Mutating a minibinder against a barstar family protein from Nocardioides

The binder covers a mixed surface on this barstar family protein from Nocardioides. A loop bearing tryptophan and threonine is flanked by acidic residues, a helix presents serine, proline and arginine, and another loop offers small side chains. The binder, 63 residues long, meets this surface with its second and third helices.

Target sequence: MSGLAALLAGHTPPGVYQWHNAAPAADVQHAVEHAGWTFRYLDGWTLEDQESFLKSAAACLDADPPSDVESLADCLGGLEVGDHGMVLLWDGWSPLCRQDEGTFRKAVEVFRRRATASEGGPLAVVLRGEGPEIDLEELPIKH

Starting binder sequence: PVDLAAYRRDFVRHFRALGGEDAHPPVAEMRERLREEIGGPNEEAEARLERVLRDAIREVRAE

Predicted structure:
Amino acid sequence: MSGLAALLAGHTPPGVYQWHNAAPAADVQHAVEHAGWTFRYLDGWTLEDQESFLKSAAACLDADPPSDVESLADCLGGLEVGDHGMVLLWDGWSPLCRQDEGTFRKAVEVFRRRATASEGGPLAVVLRGEGPEIDLEELPIKH
Amino acid sequence: PVDLAAYRRDFVRHFRALGGEDAHPPVAEMRERLREEIGGPNEEAEARLERVLRDAIREVRAE
């Protein structure tokens, strides 16, 4: 919880991060919402290709599925993140990463562009759990 | 060695008890139970566990 706590307290900039934590997703949601952030959950455990990923990601964002990963940026541009911002928790990122690495890399880049954009409000995308080695920072504990 | 069939059955039971398709799959908390038995990262073992979890999640959601 401590890396998430630092993020919710405003000590970690918006971005795309890895996180290793075993808390039930409902407890994570409670913590995020208690801190005044909006919470979205992307369940990736059955997502192994672009079509299934885009469908689920768009649904998670309350949007229509786009035709390609680059167009997911339009869904992200329309987000209402609330006063403090949004935490998007992606559990089960590893199946997509293993089965369709190209789609996975594009998705991370699209998320990163939105998370670091000056418009639309704060977004933190958190890829939780074990998987292939990826070039993302772990949510920092100290600031 | 990890008994993946027993683990799958326990996972399905737990996921159903949480509410099934109305709940988030309890992967993080149930994977913690196996942490010591896996003995660290092993790509083949992780990939196998992922397939087990995928199939279990699909089973619960098909109800």
């Amino acid at each position: 919880m401590s890396g998430l706590a630092a993020l919710l307290a405003g000590h970690t900039p918006p971005g795309v991060y890895q996180w290793h934590n075993a808390a039930p997703a409902a407890d994570v949601q409670h913590a995020v919402e208690h801190a005044g952030w909006t919470f979205r959950y992307l369940d990736g455990w059955t997502l192994e290709d672009q079509e299934s990923f885009l469908k689920s990601a768009a649904a998670c964002l309350d949007a229509d599925p786009p035709s390609d990963v680059e167009s997911l940026a339009d869904c992200l541009g329309g987000l209402e993140v609330g006063d403090h911002g949004m935490v998007l928790l992606w559990d089960g990122w590893s199946p997509l990463c293993r089965q369709d690495e190209g789609t996975f890399r594009k998705a991370v880049e699209v998320f990163r562009r939105r998370a670091t954009a000056s418009e639309g409000g704060p977004l933190a995308v958190v890829l939780r759990g074990e998987g292939p080695e990826i070039d993302l920072e772990e949510l920092p504990i100290k600031h | 060695p990890v008994d993946l069939a027993a683990y799958r059955r326990d996972f399905v039971r737990h996921f159903r008890a949480l509410g099934g398709e109305d709940a988030h799959p309890p992967v993080a908390e149930m994977r913690e139970r196996l942490r010591e038995e896996i003995g660290g990262p092993n790509e083949e073992a992780e990939a196998r566990l992922e397939r087990v979890l995928r199939d279990a999640i699909r089973e619960v959601r098909a109800e």

All structures and outcomes here are computed predictions, plausible but untested by experiment. Each step mutates the incumbent, the best design so far, and its mutations are carried forward only if the variant takes its place.

1. What does E46M/R61N, in helix 3, do to the starting design? It is predicted to weaken binding greatly. Binder Glu46 only grazes target Arg98 and Glu130, whereas binder Arg61 forms a salt bridge with target Asp43. The variant cannot be placed reliably. Losing the bridge is a plausible cause, though the two mutations are not separated here.

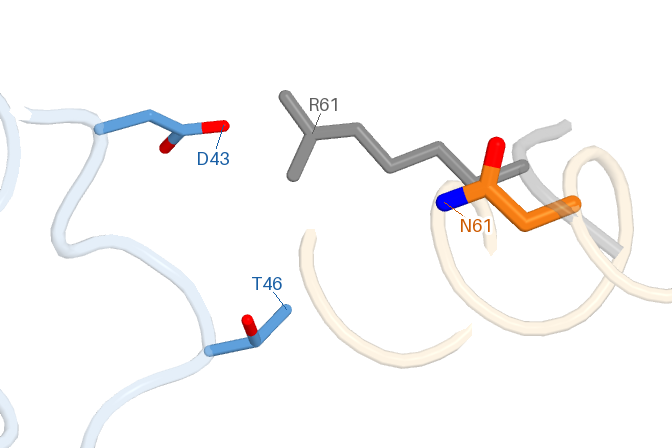
R61N is overlaid on the earlier pose, with the old side chain gray, the new one orange, and target Asp43 and Thr46 blue. Throughout, dashed lines are the polar contacts of just the one model drawn; the description keeps to bonds found in a majority of the models.

2. How does R61A fare alone? It underperforms badly in silico. Alanine has neither the charge nor the reach to pair with target Asp43, and no dependable pose emerges, which suggests that the arginine helps anchor helix 3.

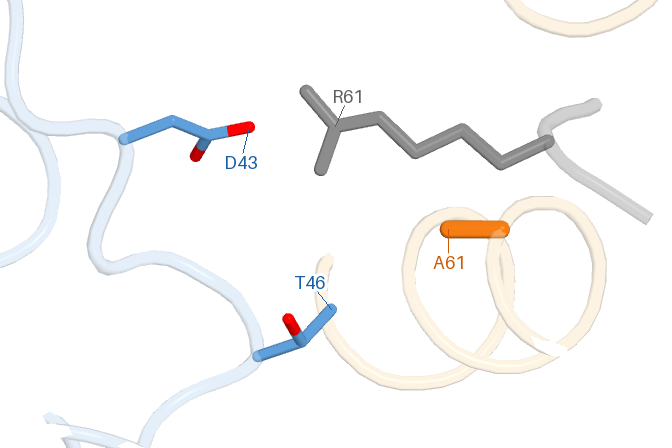
R61A is laid onto the earlier pose beside target Asp43 and Thr46.

3. What follows from E32M/E50Y, in helices 2 and 3? The variant is less likely to bind, by the model. Binder Glu32 rests against target Ala22, while binder Glu50 hydrogen-bonds to target Ser94, touches Pro95 and pairs with Arg98. Tyrosine would forfeit that charge pairing, but the new pose is uncertain and either mutation could be responsible.

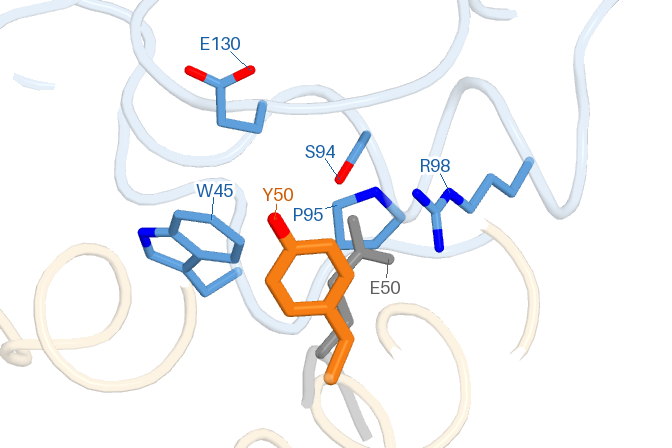
E50Y is shown with target Trp45, Ser94, Pro95, Arg98 and Glu130.

4. Does E43M, in helix 3, help or hurt? It is predicted to weaken binding. Binder Glu43 also forms a salt bridge with target Arg98. Methionine is similarly long but neutral, so the missing charge probably explains why the model cannot settle on a complex.

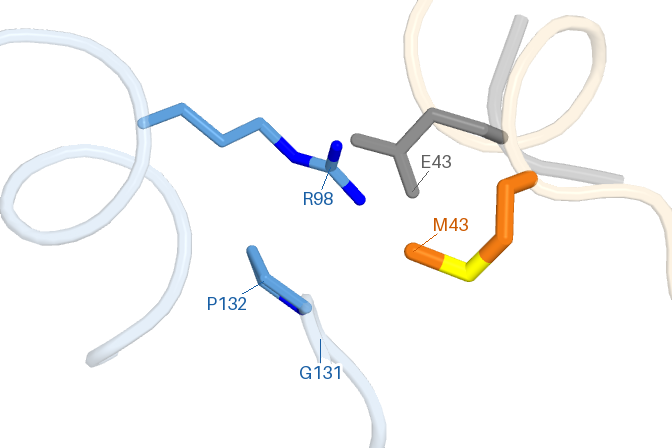
E43M appears near target Arg98, Gly131 and Pro132.

5. How does A28R/E46D, in helices 2 and 3, compare? It outperforms the start by a wide margin in silico and becomes the incumbent. Binder Arg28 lies against target Ala22, as the alanine did, and binder Asp46 only brushes target Arg98. The larger change is a shift in pose. Binder Asp22 gains a hydrogen bond to the backbone of target Ala25, while nearing the like-charged Asp91, and binder Ala23 meets target Trp45. Binder His24 leaves target Ala25 and Tyr41, and binder Pro25 leaves target Asp43. The new seating may account for the gain, but neither mutation can be credited alone.

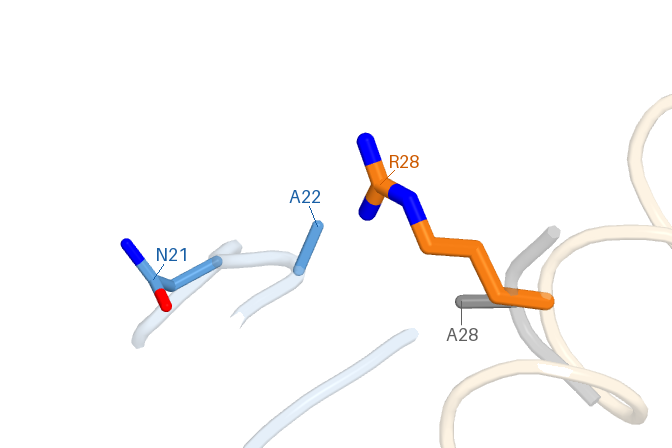
A28R is shown by target Asn21 and Ala22, with the old binder laid onto the new pose.

6. What happens with H24I/E43L? Predicted binding weakens sharply. In the incumbent, His24 of helix 2 hydrogen-bonds to the backbone of target Asn21 and leans on Asp91 and Arg128, while binder Glu43 still pairs with target Arg98. Hydrocarbon side chains can make neither polar interaction, so both losses may contribute to the lack of a credible pose.

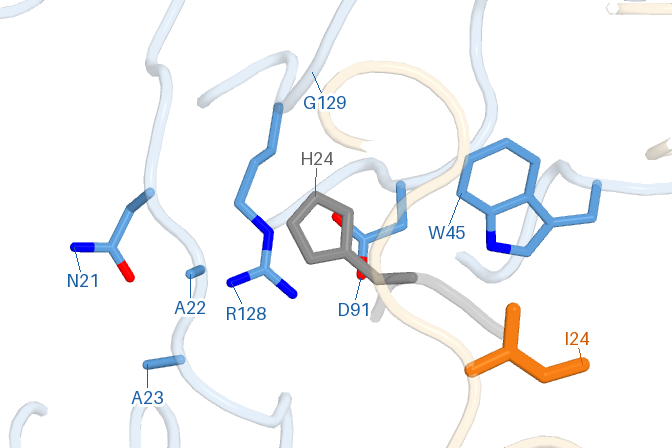
H24I is overlaid on the earlier pose among target residues including Asn21, Asp91 and Arg128.

7. And H24V by itself? By the model, it is far less likely to bind. Valine makes only glancing contact with target Asp91, the binder shifts, and its Arg28 parts from target Ala22. Histidine's flat, hydrogen-bonding ring seems to suit this polar spot better than a branched nonpolar group.

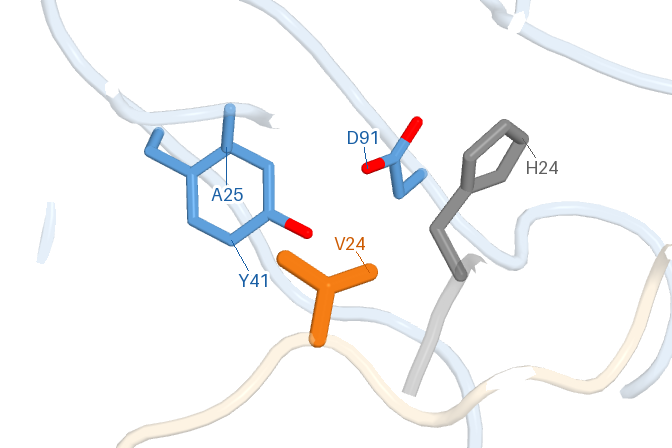
H24V appears with target Ala25, Tyr41 and Asp91, the old binder laid onto the new pose.

8. What is the effect of R61K? The variant underperforms heavily in silico. Lysine retains the positive charge that faces target Asp43, yet no trustworthy complex results. Charge alone is apparently insufficient, and the site may need arginine's longer reach and its forked tip, which can donate hydrogen bonds to both oxygens of a carboxylate.

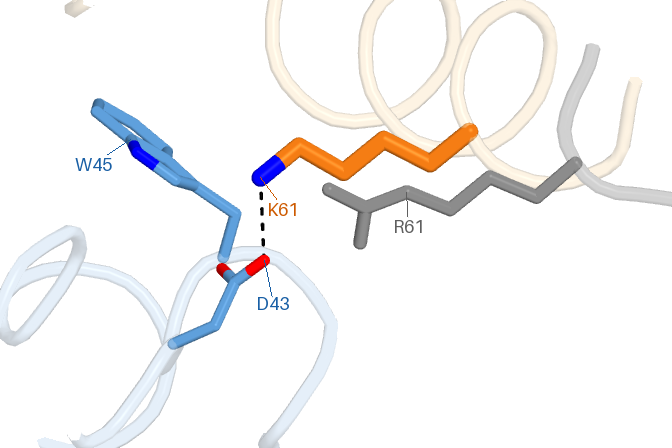
R61K is drawn beside target Asp43 and Trp45.

9. Where does R35E/R54W leave the design? It is expected to bind much more weakly. Binder Arg35, in helix 2, pairs with target Glu130, and binder Arg54, in helix 3, lies along target Thr46 and pairs with Glu48. Both positive charges go, and the new glutamate might repel target Glu130. With the placement unresolved, the tryptophan's own effect is unknown.

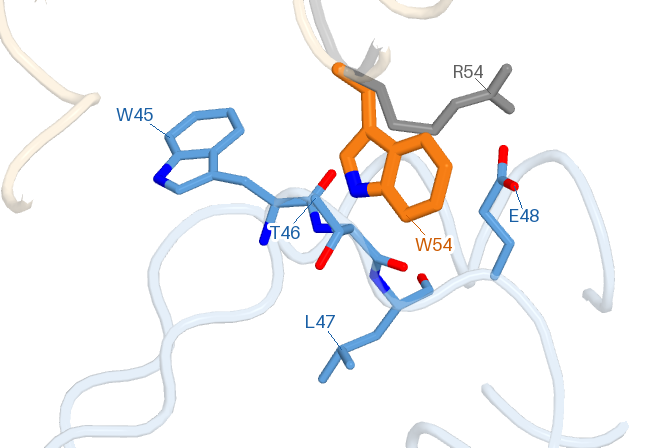
R54W is overlaid on the earlier pose by target Trp45, Thr46, Leu47 and Glu48.

10. How does the model judge V27F/E50T? Binding becomes far less likely. Binder Val27, in helix 2, sits against target Trp45, where phenylalanine may be too bulky. Threonine, short and neutral, cannot reproduce the salt bridge from binder Glu50 to target Arg98 and may not reach Ser94. There is no firm pose to distinguish these explanations.

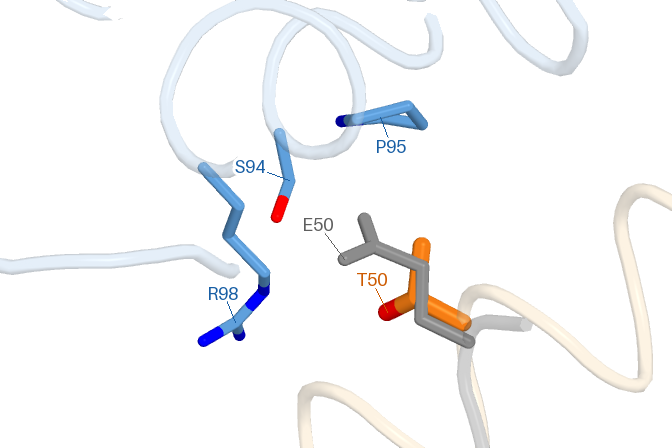
R54's neighbour in helix 3, mutated as E50T, is laid onto the earlier pose with target Ser94, Pro95 and Arg98.

11. What does R54N do? It is predicted to weaken binding severely, leaving the binder's position in doubt. Asparagine cannot form arginine's salt bridge with target Glu48, and it is probably too small and polar to compensate by covering the loop around Thr46.

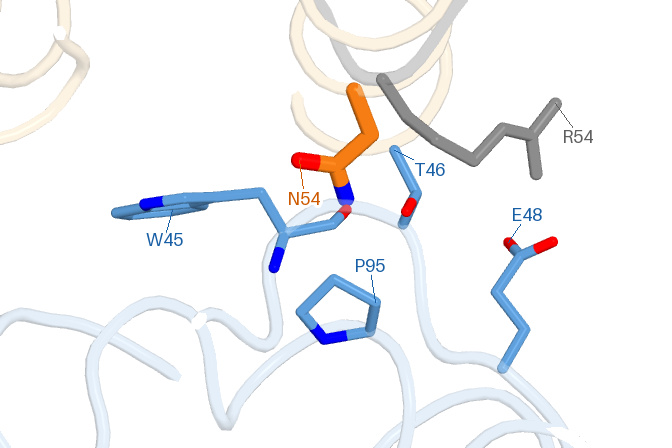
R54N is overlaid on the earlier pose near target Trp45, Thr46, Glu48 and Pro95.

12. Is R28L/R51K a gain or a loss? In silico it is a large loss. Binder Arg28 contacts target Ala22, and binder Arg51, in helix 3, scarcely reaches target Gln99. These modest contacts do not explain why the variant has no stable placement.

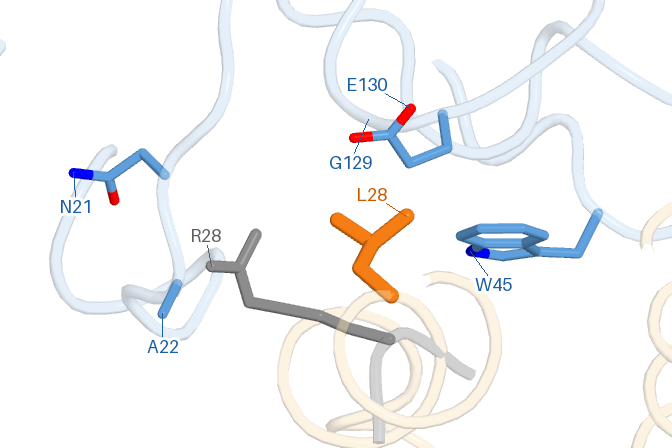
R28L is laid onto the earlier pose with target residues including Asn21, Ala22 and Trp45.

13. What about R28S alone? The model finds it much less likely to bind and cannot position it with confidence. Serine offers little surface to target Ala22. Since binder Asp46 is still present, the arginine itself appears to matter in this incumbent, perhaps by supporting the shifted pose.

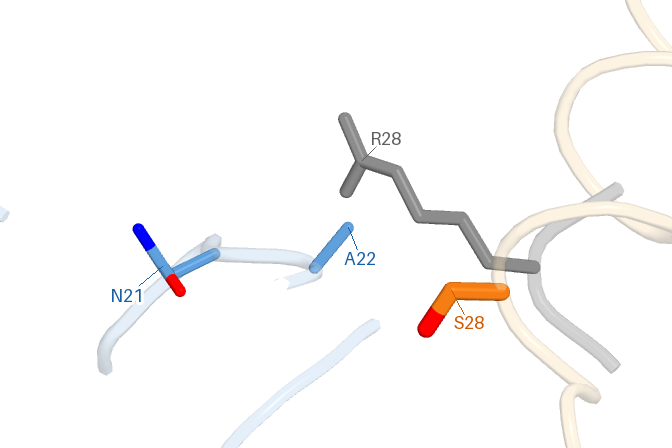
R28S is shown next to target Asn21 and Ala22.

14. How does R35A turn out? It falls far behind the incumbent in silico. The salt bridge to target Glu130 disappears, alanine makes no lasting contact, and the binder moves. A positive side chain here seems to help orient helix 2, which would also fit step 9.

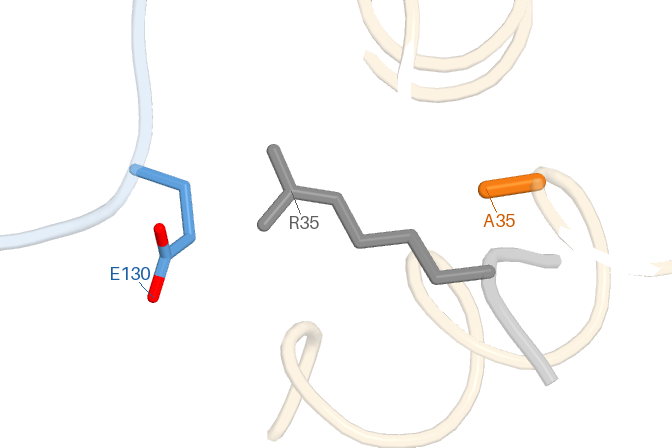
R35A is drawn with target Glu130.

15. What comes of H14A/A23P? A steep drop in binding is predicted, with no convincing pose. Binder His14, in helix 1, has no persistent target contact, while binder Ala23, in helix 2, touches target Trp45. Proline could alter the backbone there, or losing the histidine could disturb the binder's own fold.

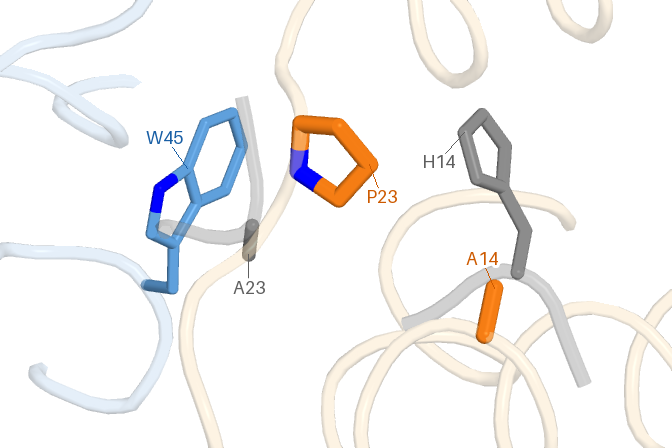
A23P and H14A are overlaid on the earlier pose with target Trp45.

16. How does P25L/E43Y perform? It is far less likely to bind, by the model. Binder Pro25 merely skims target Ala22, though its rigidity may shape helix 2. Tyrosine removes the charge that binder Glu43 offers target Arg98. As in steps 4 and 6, the pose is uncertain without that glutamate, but the leucine may share the blame.

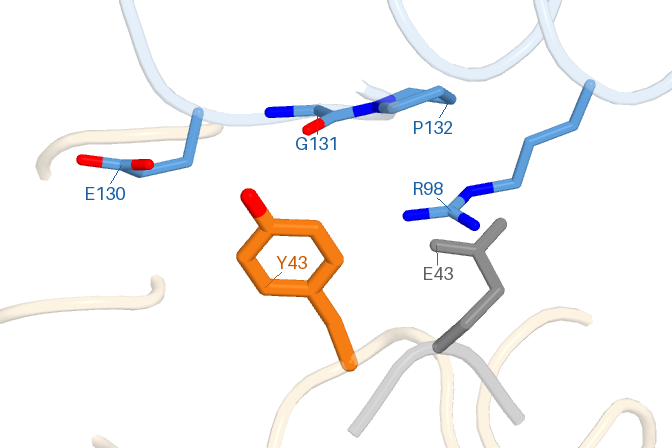
E43Y is laid onto the earlier pose near target Arg98, Glu130, Gly131 and Pro132.

17. What does R54F do? It is predicted to strengthen binding, and the variant becomes the incumbent. Phenylalanine gives up the salt bridge but stays against target Thr46 and Glu48 and also reaches Trp45 and Pro95. Binder Arg51 takes over the pairing with target Glu48. Around target Arg98, binder Glu50 settles closer, binder Ala47 loses contact, and the like charge of binder Arg31 is no longer close. Binder Arg58 loses its hydrogen bond to the backbone of target Thr46. The ring probably helps by covering nonpolar surface while a neighbour supplies the charge. The tryptophan of step 9 may have been too large, or been undermined by R35E.

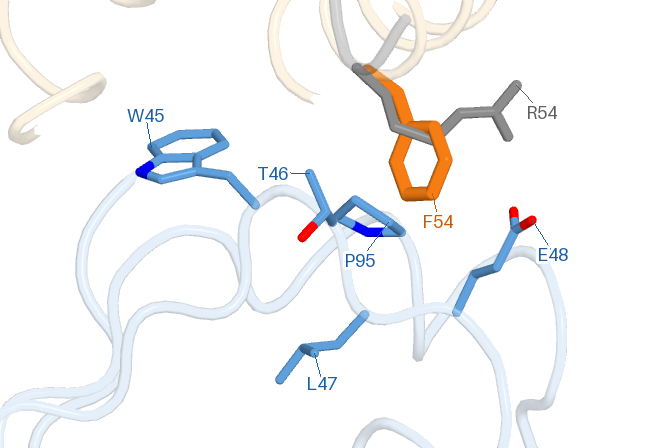
R54F is shown among target Trp45, Thr46, Leu47, Glu48 and Pro95.

18. How does I57M, in helix 3, compare? It underperforms markedly in silico. Binder Ile57 touches target Trp45 and Thr46, whereas methionine keeps only Trp45. Farther off, binder Asp22 loses its hydrogen bond to target Ala25, and binder Glu50 no longer nestles against target Ser94 and Pro95. Isoleucine's stiffer, branched shape may keep the wider interface aligned.

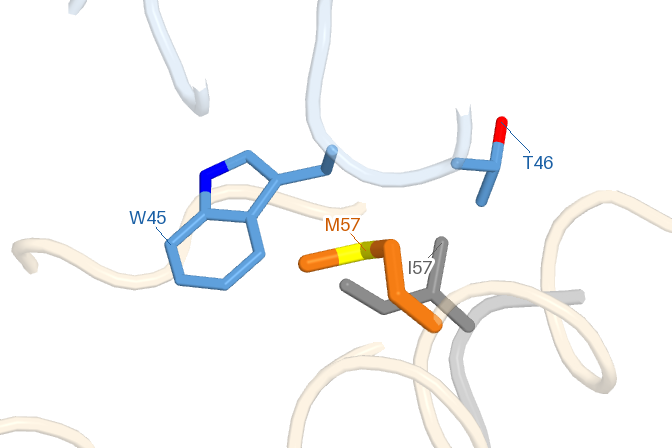
I57M appears beside target Trp45 and Thr46.

19. What results from F54S/R61T? Computed binding is far weaker, and the pose is ill defined. Serine cannot match the phenylalanine's coverage of target Trp45 and Pro95, and threonine cannot form a salt bridge with target Asp43. Earlier steps suggest that both losses matter, though their shares are unknown.

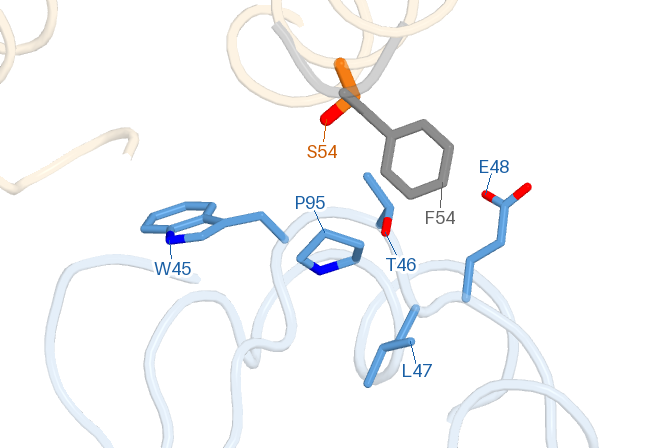
F54S is overlaid on the earlier pose with target Trp45, Thr46, Leu47, Glu48 and Pro95.

The best design overall comes from step 17 and carries A28R/E46D/R54F. It far outperforms the start in silico, and its interface is predicted with confidence.

Final binder sequence: PVDLAAYRRDFVRHFRALGGEDAHPPVREMRERLREEIGGPNEEADARLERVLFDAIREVRAE

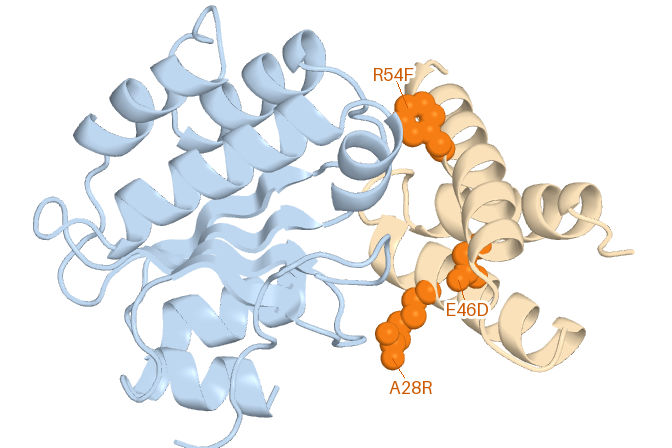
The whole final complex has the target in pale blue and the binder in pale orange, with the side chains of A28R/E46D/R54F as orange spheres.

Against this target, the predictions favor a nonpolar core ringed by matched charges. Binder Ala23, Val27, Phe54 and Ile57 gather around target Trp45, with phenylalanine the best residue tried at 54 and isoleucine preferred to methionine at 57. Around them, the model favors binder Arg61 opposite target Asp43, and binder Glu43 and Glu50 opposite target Arg98, while binder Arg51 pairs with target Glu48. In helix 2 it favors His24 against the backbone of target Asn21 and a long arginine at 28 beside target Ala22. Binder Arg35 also looks worth keeping, although in the final complex it is binder Arg31 that lies against target Glu130.

The predictions disfavor small polar residues at binder positions 28 and 54, branched nonpolar ones at 24, neutral ones at 43, and even lysine at 61. The only salt bridge traded away with a predicted gain is one whose replacement adds nonpolar contact while a neighbouring arginine takes up the pairing.